# Side-chain recognition between a minibinder and a YqcC-like domain

The target was a YqcC-like domain-containing protein. Its binding site consisted of a proline-rich loop and an adjoining helical surface, largely nonpolar but with charged residues along one edge.

Target sequence: MNNFNQQFSQLLNDIEQEMQRIGLWQVVPPKPDAFLSEQPFAIDTMHSYQWLQWIFLPRMRAIIDANGDIPRNFSLHPYFEECLKEDMQVIIFLQLIKKLDELVKA

Starting minibinder, 87 residues: SLSKKEKEIIEALYYVSYYVEYLLKIGVSKKRIVKLFEEMNKEIFEIIDDEDLLDIDIDKLKNIKSKKEILKVAKKYKDKGEKLKNQ

In the starting model, the binder's first helix lay across the target's stretch from Val28 to Pro32 and continued over Phe35, Trp54, Pro58 and Arg59. The binder's following loop and second helix reached target Val27, Arg61 and Asp65.

Every structure and outcome here reflects a computed prediction of the interface, not a laboratory measurement. Each variant was made from, and compared with, the best design so far, called the working design.

## 1. Y15Q and E46K

Y15Q with E46K was predicted to preserve the starting design's affinity. Binder Tyr15 had rested along the target from Val28 to Pro32. Gln15 touched only Pro30 and Lys31 but added a hydrogen bond to the Pro29 backbone, which may have offset the missing ring. Binder position 46 made no steady contact in either form. Neither swap was kept.

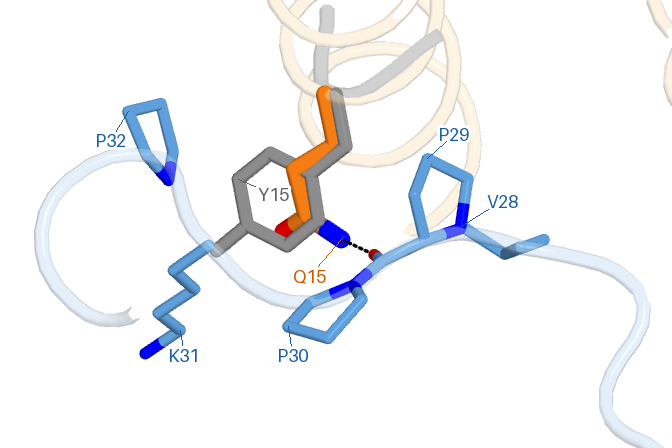
Y15Q, with the old side chain in gray, the new one in orange and target Val28 through Pro32 in blue. Here and below, any dashes link polar atoms that lie close in one sampled model; the discussion ignores those that don't recur across predictions.

## 2. Y15Q and N41A

In the variant carrying Y15Q and N41A, the binder's modelled hold was essentially unchanged. Binder Gln15 again hydrogen-bonded to the backbone of target Pro29, this time leaning on Val28 and Lys31. Binder position 41 stayed off the interface. New contacts elsewhere, including binder Tyr18 with target Phe35, brought no net benefit, and the starting design remained in place.

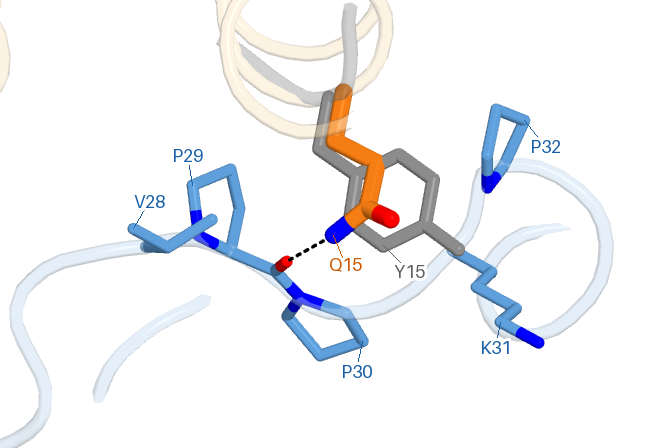
Y15Q beside target Val28, Pro29, Pro30, Lys31 and Pro32.

## 3. Y15F and E38I

Together, Y15F and E38I were expected to strengthen the complex. Binder Phe15 kept the tyrosine's contacts from target Val28 to Pro32, while position 38 had no steady partner. Binder Met40 also settled against target Pro29 and Trp54, and binder Arg32 against target Asp65. A ring without a hydroxyl may suit the nonpolar prolines, but neither swap could be credited separately. Both entered the working design.

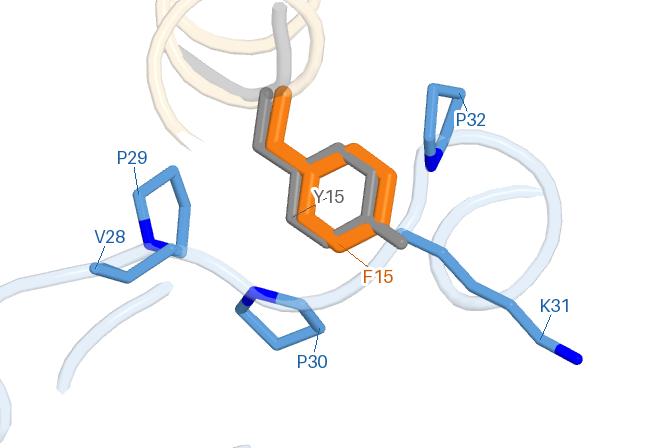
Y15F beside the target stretch from Val28 to Pro32.

## 4. V28F

One would have expected the V28F variant to bind far more weakly than the working design. The binder's own Val28, in the loop after the first helix, had sat against target Pro58. With phenylalanine there, the binder could not be placed reliably, perhaps because the space was too small for a ring. Valine was retained.

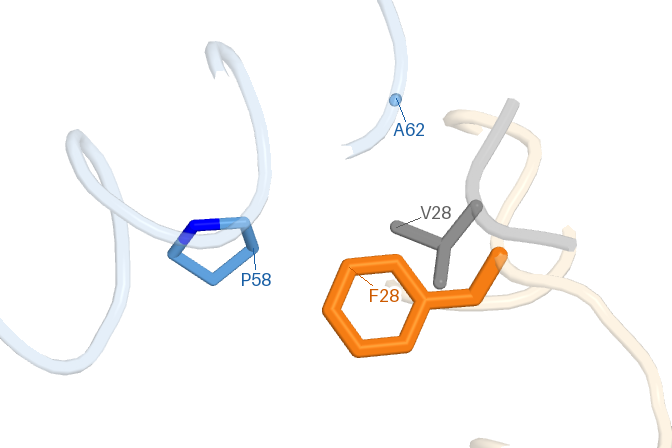
V28F overlaid on the earlier design's pose, near target Pro58 and Ala62.

## 5. Y22R

Y22R was predicted to reduce affinity sharply. Tyr22, on the binder's first helix, had lain against target Phe35, and the variant had no dependable binding geometry. A flexible, charged side chain was probably a poor substitute in this aromatic pairing, particularly near the positive charge of target Arg59. The swap was dropped.

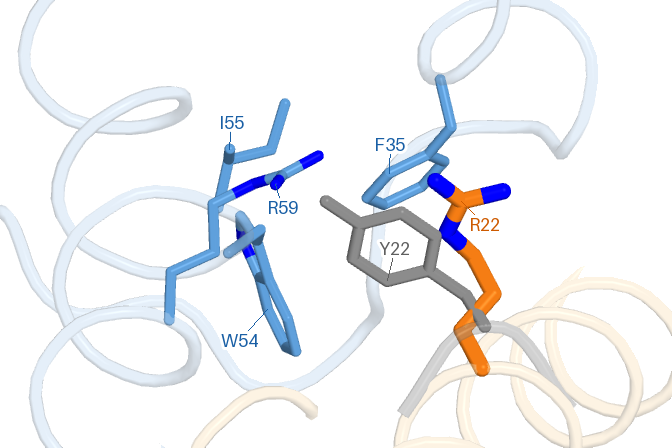
Y22R overlaid on the earlier design's pose, with target Phe35, Trp54, Ile55 and Arg59.

## 6. Y19D

In the Y19D variant, the computed hold on the target was far weaker. Binder Tyr19 had fitted against target Pro29, Phe35 and Trp54 while hydrogen-bonding to the Trp54 backbone. No well-defined complex emerged with aspartate, which presumably fell short of these partners and brought a charge into nonpolar surroundings. Tyrosine stayed.

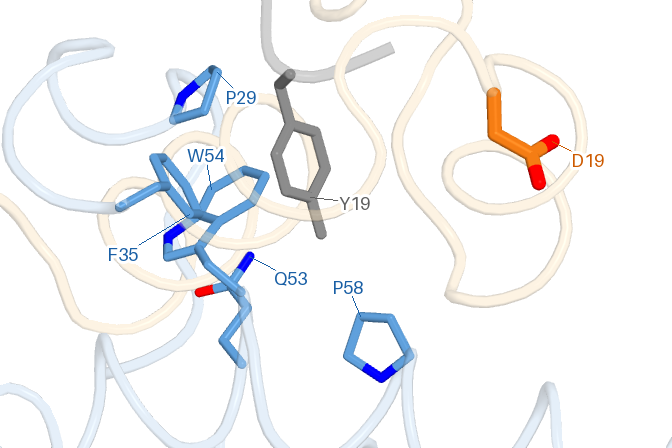
Y19D overlaid on the earlier design's pose, among target Pro29, Phe35, Gln53, Trp54 and Pro58.

## 7. Y18G and V34I

Y18G with V34I was expected to weaken the complex. Binder Tyr18 had covered target Pro32, which glycine only grazed, and binder position 34 lay off the interface. Binder Val16, Met40 and Ile44 also lost touch with target Pro29, Trp54 and Val28, respectively. Glycine may have both removed a packing surface and loosened the helix, although this pair alone could not apportion the loss. It was set aside.

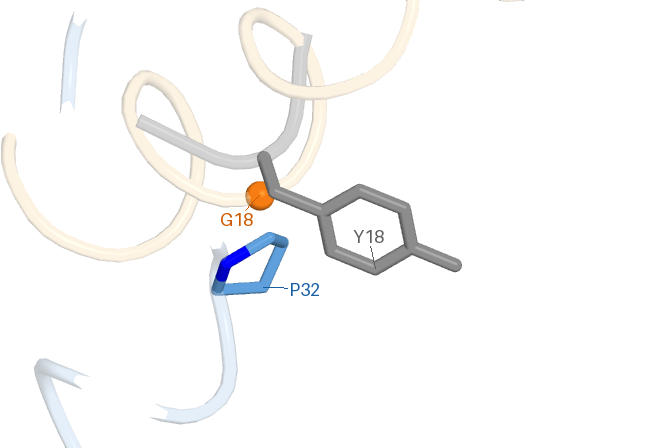
Y18G beside target Pro32.

## 8. I26R

One would have expected much weaker binding from the I26R variant. Ile26, near the end of the binder's first helix, had nestled against target Pro58 and Arg59. The variant's placement was uncertain, so the cause could only be inferred: a compact nonpolar group had given way to a long cation beside a target arginine. Isoleucine was retained.

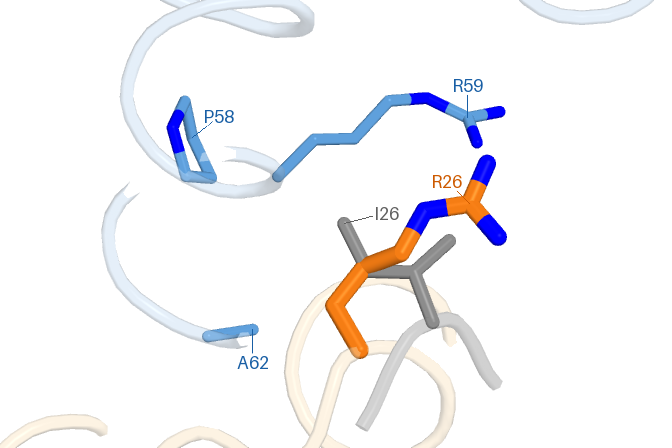
I26R overlaid on the earlier design's pose, near target Pro58, Arg59 and Ala62.

## 9. F15Q and M40G

F15Q with M40G was predicted to reduce affinity. Binder Gln15 hydrogen-bonded to the backbone of target Pro29 but gave up the ring's contacts with Pro30 and Pro32. Binder Gly40 lost methionine's contacts with target Pro29 and Trp54 and scarcely reached Val27. Both swaps removed nonpolar surface, and a new contact between binder Tyr14 and target Pro32 apparently did not compensate. Neither was kept.

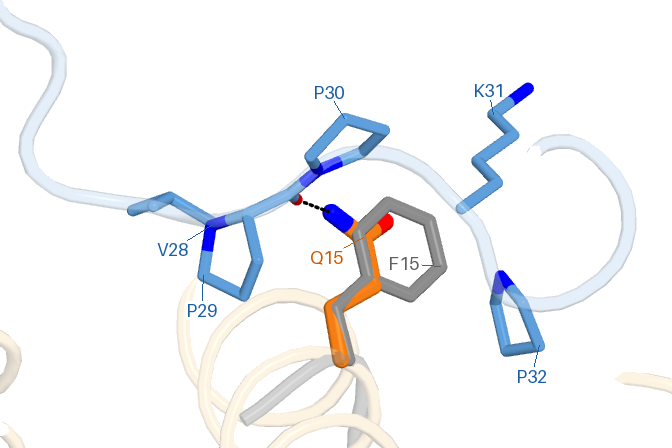
F15Q beside target Val28 through Pro32.

## 10. E43M

In the E43M variant, the binder's predicted hold was weaker. Methionine, on the second helix, still met target Val27 as glutamate had. However, binder Phe15 parted from target Val28 and Pro30, and binder Val16 from target Pro29. The more hydrophobic side chain may have shifted how the target loop was seated. Glutamate stayed.

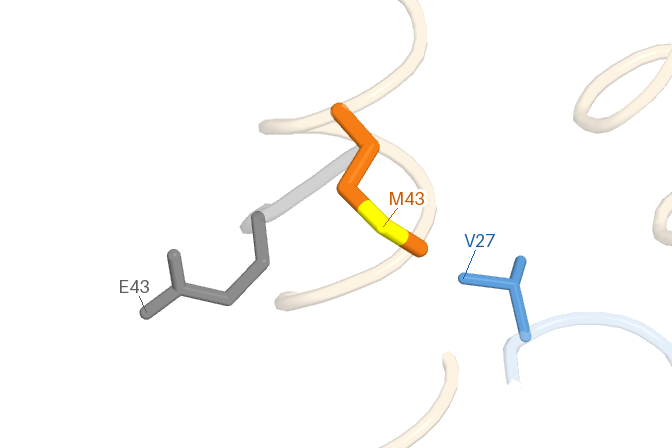
E43M beside target Val27, with the old binder overlaid on the new pose.

## 11. V34I

V34I alone was expected to strengthen the complex. Neither valine nor isoleucine at this position in the binder's second helix touched the target steadily, so the contacts did not explain the gain. The result did point to Y18G as the liability in variant 7. Ile34 joined Phe15 and Ile38 in the working design.

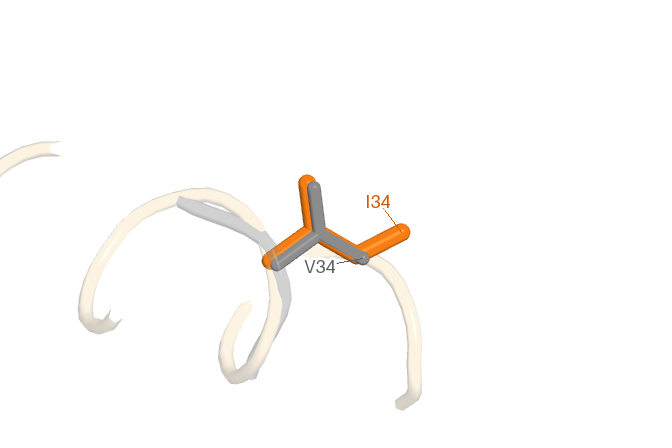
V34I, with no target residue close enough to be drawn.

## 12. M40G

One would have expected the M40G variant to bind far more weakly than the new working design. From the binder's second helix, Met40 had spanned target Pro29 and Trp54, whereas glycine merely brushed Val27. The swap probably left a gap in the nonpolar interface and may have destabilized the helix. Why the loss was milder in variant 9, which also carried F15Q and lacked Ile34, was unclear. Methionine was retained.

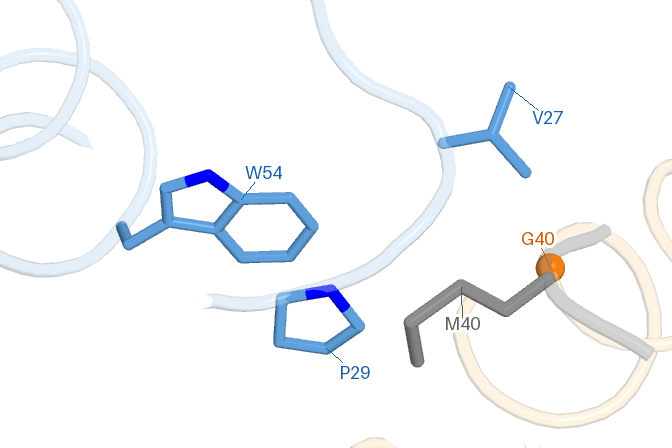
M40G with target Val27, Pro29 and Trp54.

## 13. F15Q and Y18G

F15Q with Y18G was predicted to reduce affinity. Binder Gln15 formed its usual hydrogen bond to the target's Pro29 backbone, but neither it nor Gly18 covered target Pro32 as the rings had. Binder Tyr14 picked up Pro32 and binder Tyr22 reached target Ile55, seemingly too little to replace the lost aromatic surface. The pair was discarded.

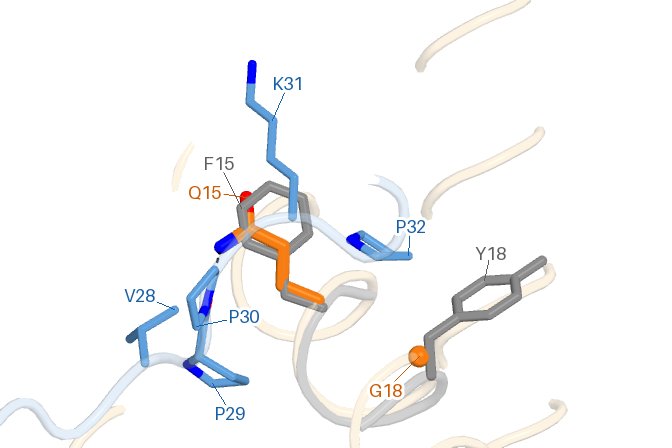
F15Q and Y18G beside target Val28 through Pro32.

## 14. D49G

In the D49G variant, the modelled hold on the target was about the same. This binder loop position had no lasting target contact before or after the swap. Binder Met40 lost its contact with target Pro29 at no evident cost, suggesting that its value did not rest on that contact alone. The swap was not carried forward.

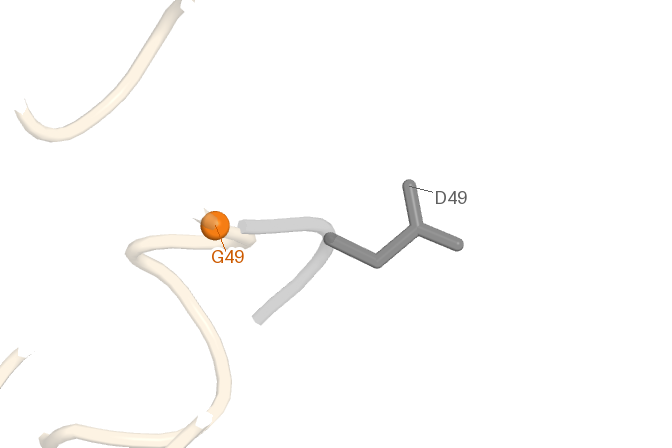
D49G, with the old binder overlaid on the new pose and no target residue close enough to be drawn.

## 15. R32S

R32S was expected to weaken the complex greatly. Binder Arg32 had formed a salt bridge with target Asp65 and lain against both Asp65 and Arg61. Serine offered only a hydrogen bond to Asp65. The ion pair and the long side chain's packing therefore seemed to outweigh any repulsion between the neighboring arginines. Arginine stayed.

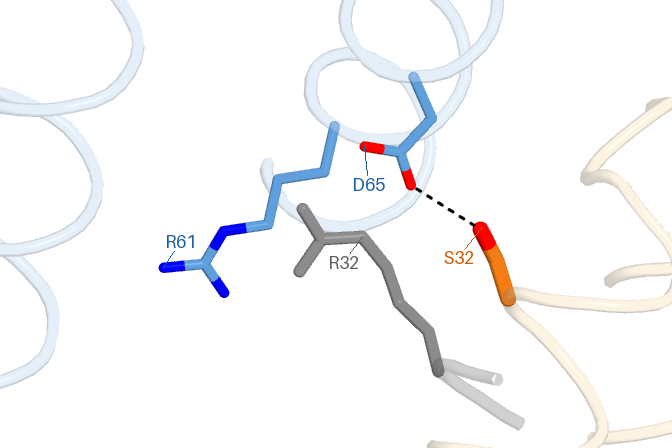
R32S with target Arg61 and Asp65.

## 16. F15Q and L53I

One would have expected the variant with F15Q and L53I to bind more weakly. Binder Gln15 hydrogen-bonded to the backbone of target Pro29 and touched Pro30 and Lys31, but no longer reached Val28 or Pro32. Position 53, in a binder loop, had no steady target partner. Loss of the ring was the likelier cause, though it was not isolated, and neither swap was kept.

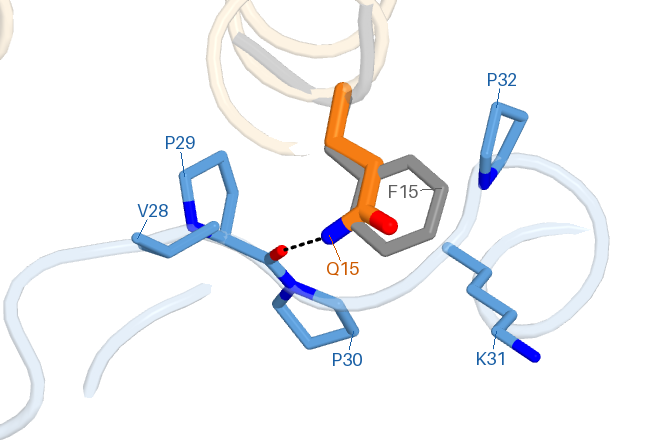
F15Q alongside the target segment from Val28 to Pro32.

## 17. E43W

E43W was predicted to reduce affinity severely. Binder Glu43 had rested against target Val27, and with tryptophan no trustworthy arrangement of the complex was found. The bulky indole may have crowded the target loop. As with methionine, extra hydrophobic surface here did not help, and glutamate was retained.

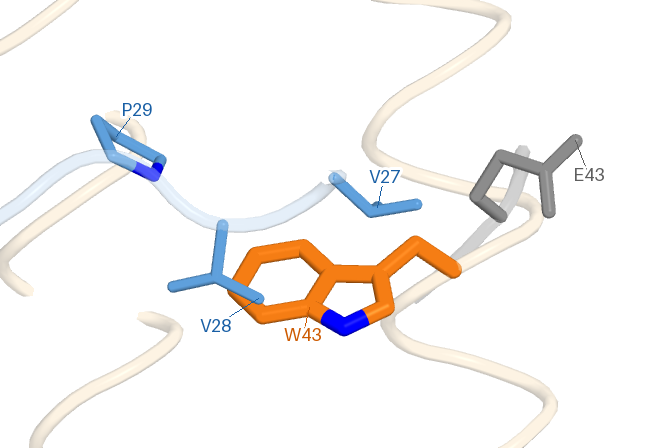
E43W overlaid on the earlier design's pose, near target Val27, Val28 and Pro29.

## 18. V16R and S29H

With V16R and S29H, the binder's computed hold was much weaker. Binder Arg16 still met target Pro29, but binder Met40 and Ile44 lost target Pro29 and Val28, respectively. Binder Ser29 had hydrogen-bonded to target Asp65, which histidine hardly touched. Crowding by arginine, the missing hydrogen bond or both could have been responsible. Both swaps were dropped.

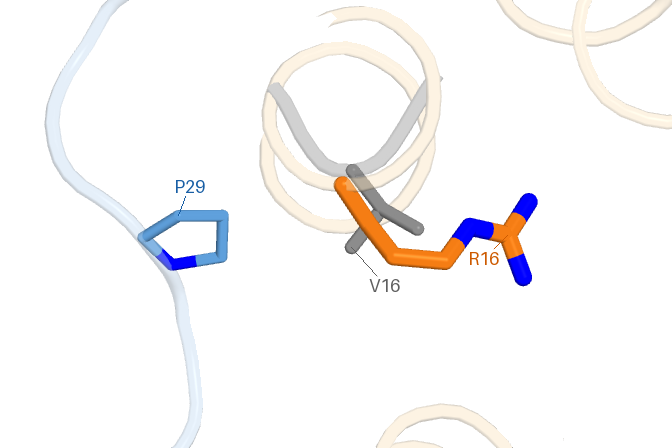
V16R beside target Pro29.

## 19. Y19I

Y19I was expected to weaken the complex drastically. Without binder Tyr19 against target Pro29, Phe35 and Trp54, the model again gave no reliable placement. Isoleucine is nonpolar, but it lacks the ring's reach and cannot hydrogen-bond to the Trp54 backbone. Taken with Y19D, this suggested that the site needed tyrosine's shape, its hydroxyl or both. The swap was not kept.

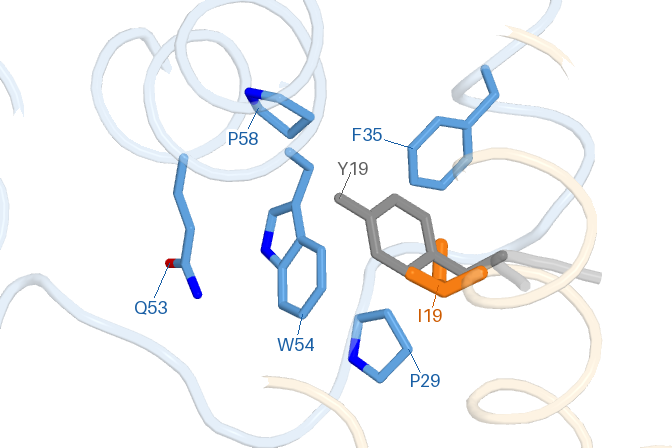
Y19I overlaid on the earlier design's pose, among target Pro29, Phe35, Gln53, Trp54 and Pro58.

## The final design

The best design was variant 11, which carried Y15F, V34I and E38I. It was predicted to bind better than the starting design, and its interface was modelled with confidence.

Final sequence: SLSKKEKEIIEALYFVSYYVEYLLKIGVSKKRIIKLFIEMNKEIFEIIDDEDLLDIDIDKLKNIKSKKEILKVAKKYKDKGEKLKNQ

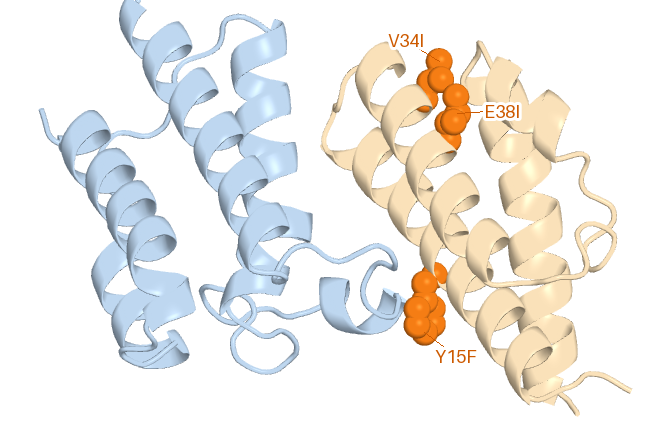
The final complex, with the target in pale blue, the binder in pale orange and the side chains that differ from the start as orange spheres.

## What the target wanted from a binder

The predictions favored an aromatic face on the binder's first helix. Tyr19 lay at its center, against target Pro29, Phe35 and Trp54, flanked by binder Tyr22 on target Phe35 and binder Tyr18 on target Pro32. Phenylalanine appeared preferable at binder position 15, although that position was never changed alone.

Around the rings, the models favored closely fitted aliphatic side chains: binder Ile26 and Val28 against target Pro58, and binder Met40 against target Pro29 and Trp54. At the polar edge they favored binder Arg32 paired with target Asp65. Binder Val16 and Ser29, changed only together, were best left in place. Away from the interface, Ile34 helped for reasons the contacts did not reveal, and the contribution of Ile38 remained unresolved.

The predictions disfavored aspartate or isoleucine at binder position 19, arginine at 22 or 26, glycine at 18 or 40, and serine at 32. They also disfavored added hydrophobic bulk at 28 or 43, where valine and glutamate fared better than the larger nonpolar side chains tried.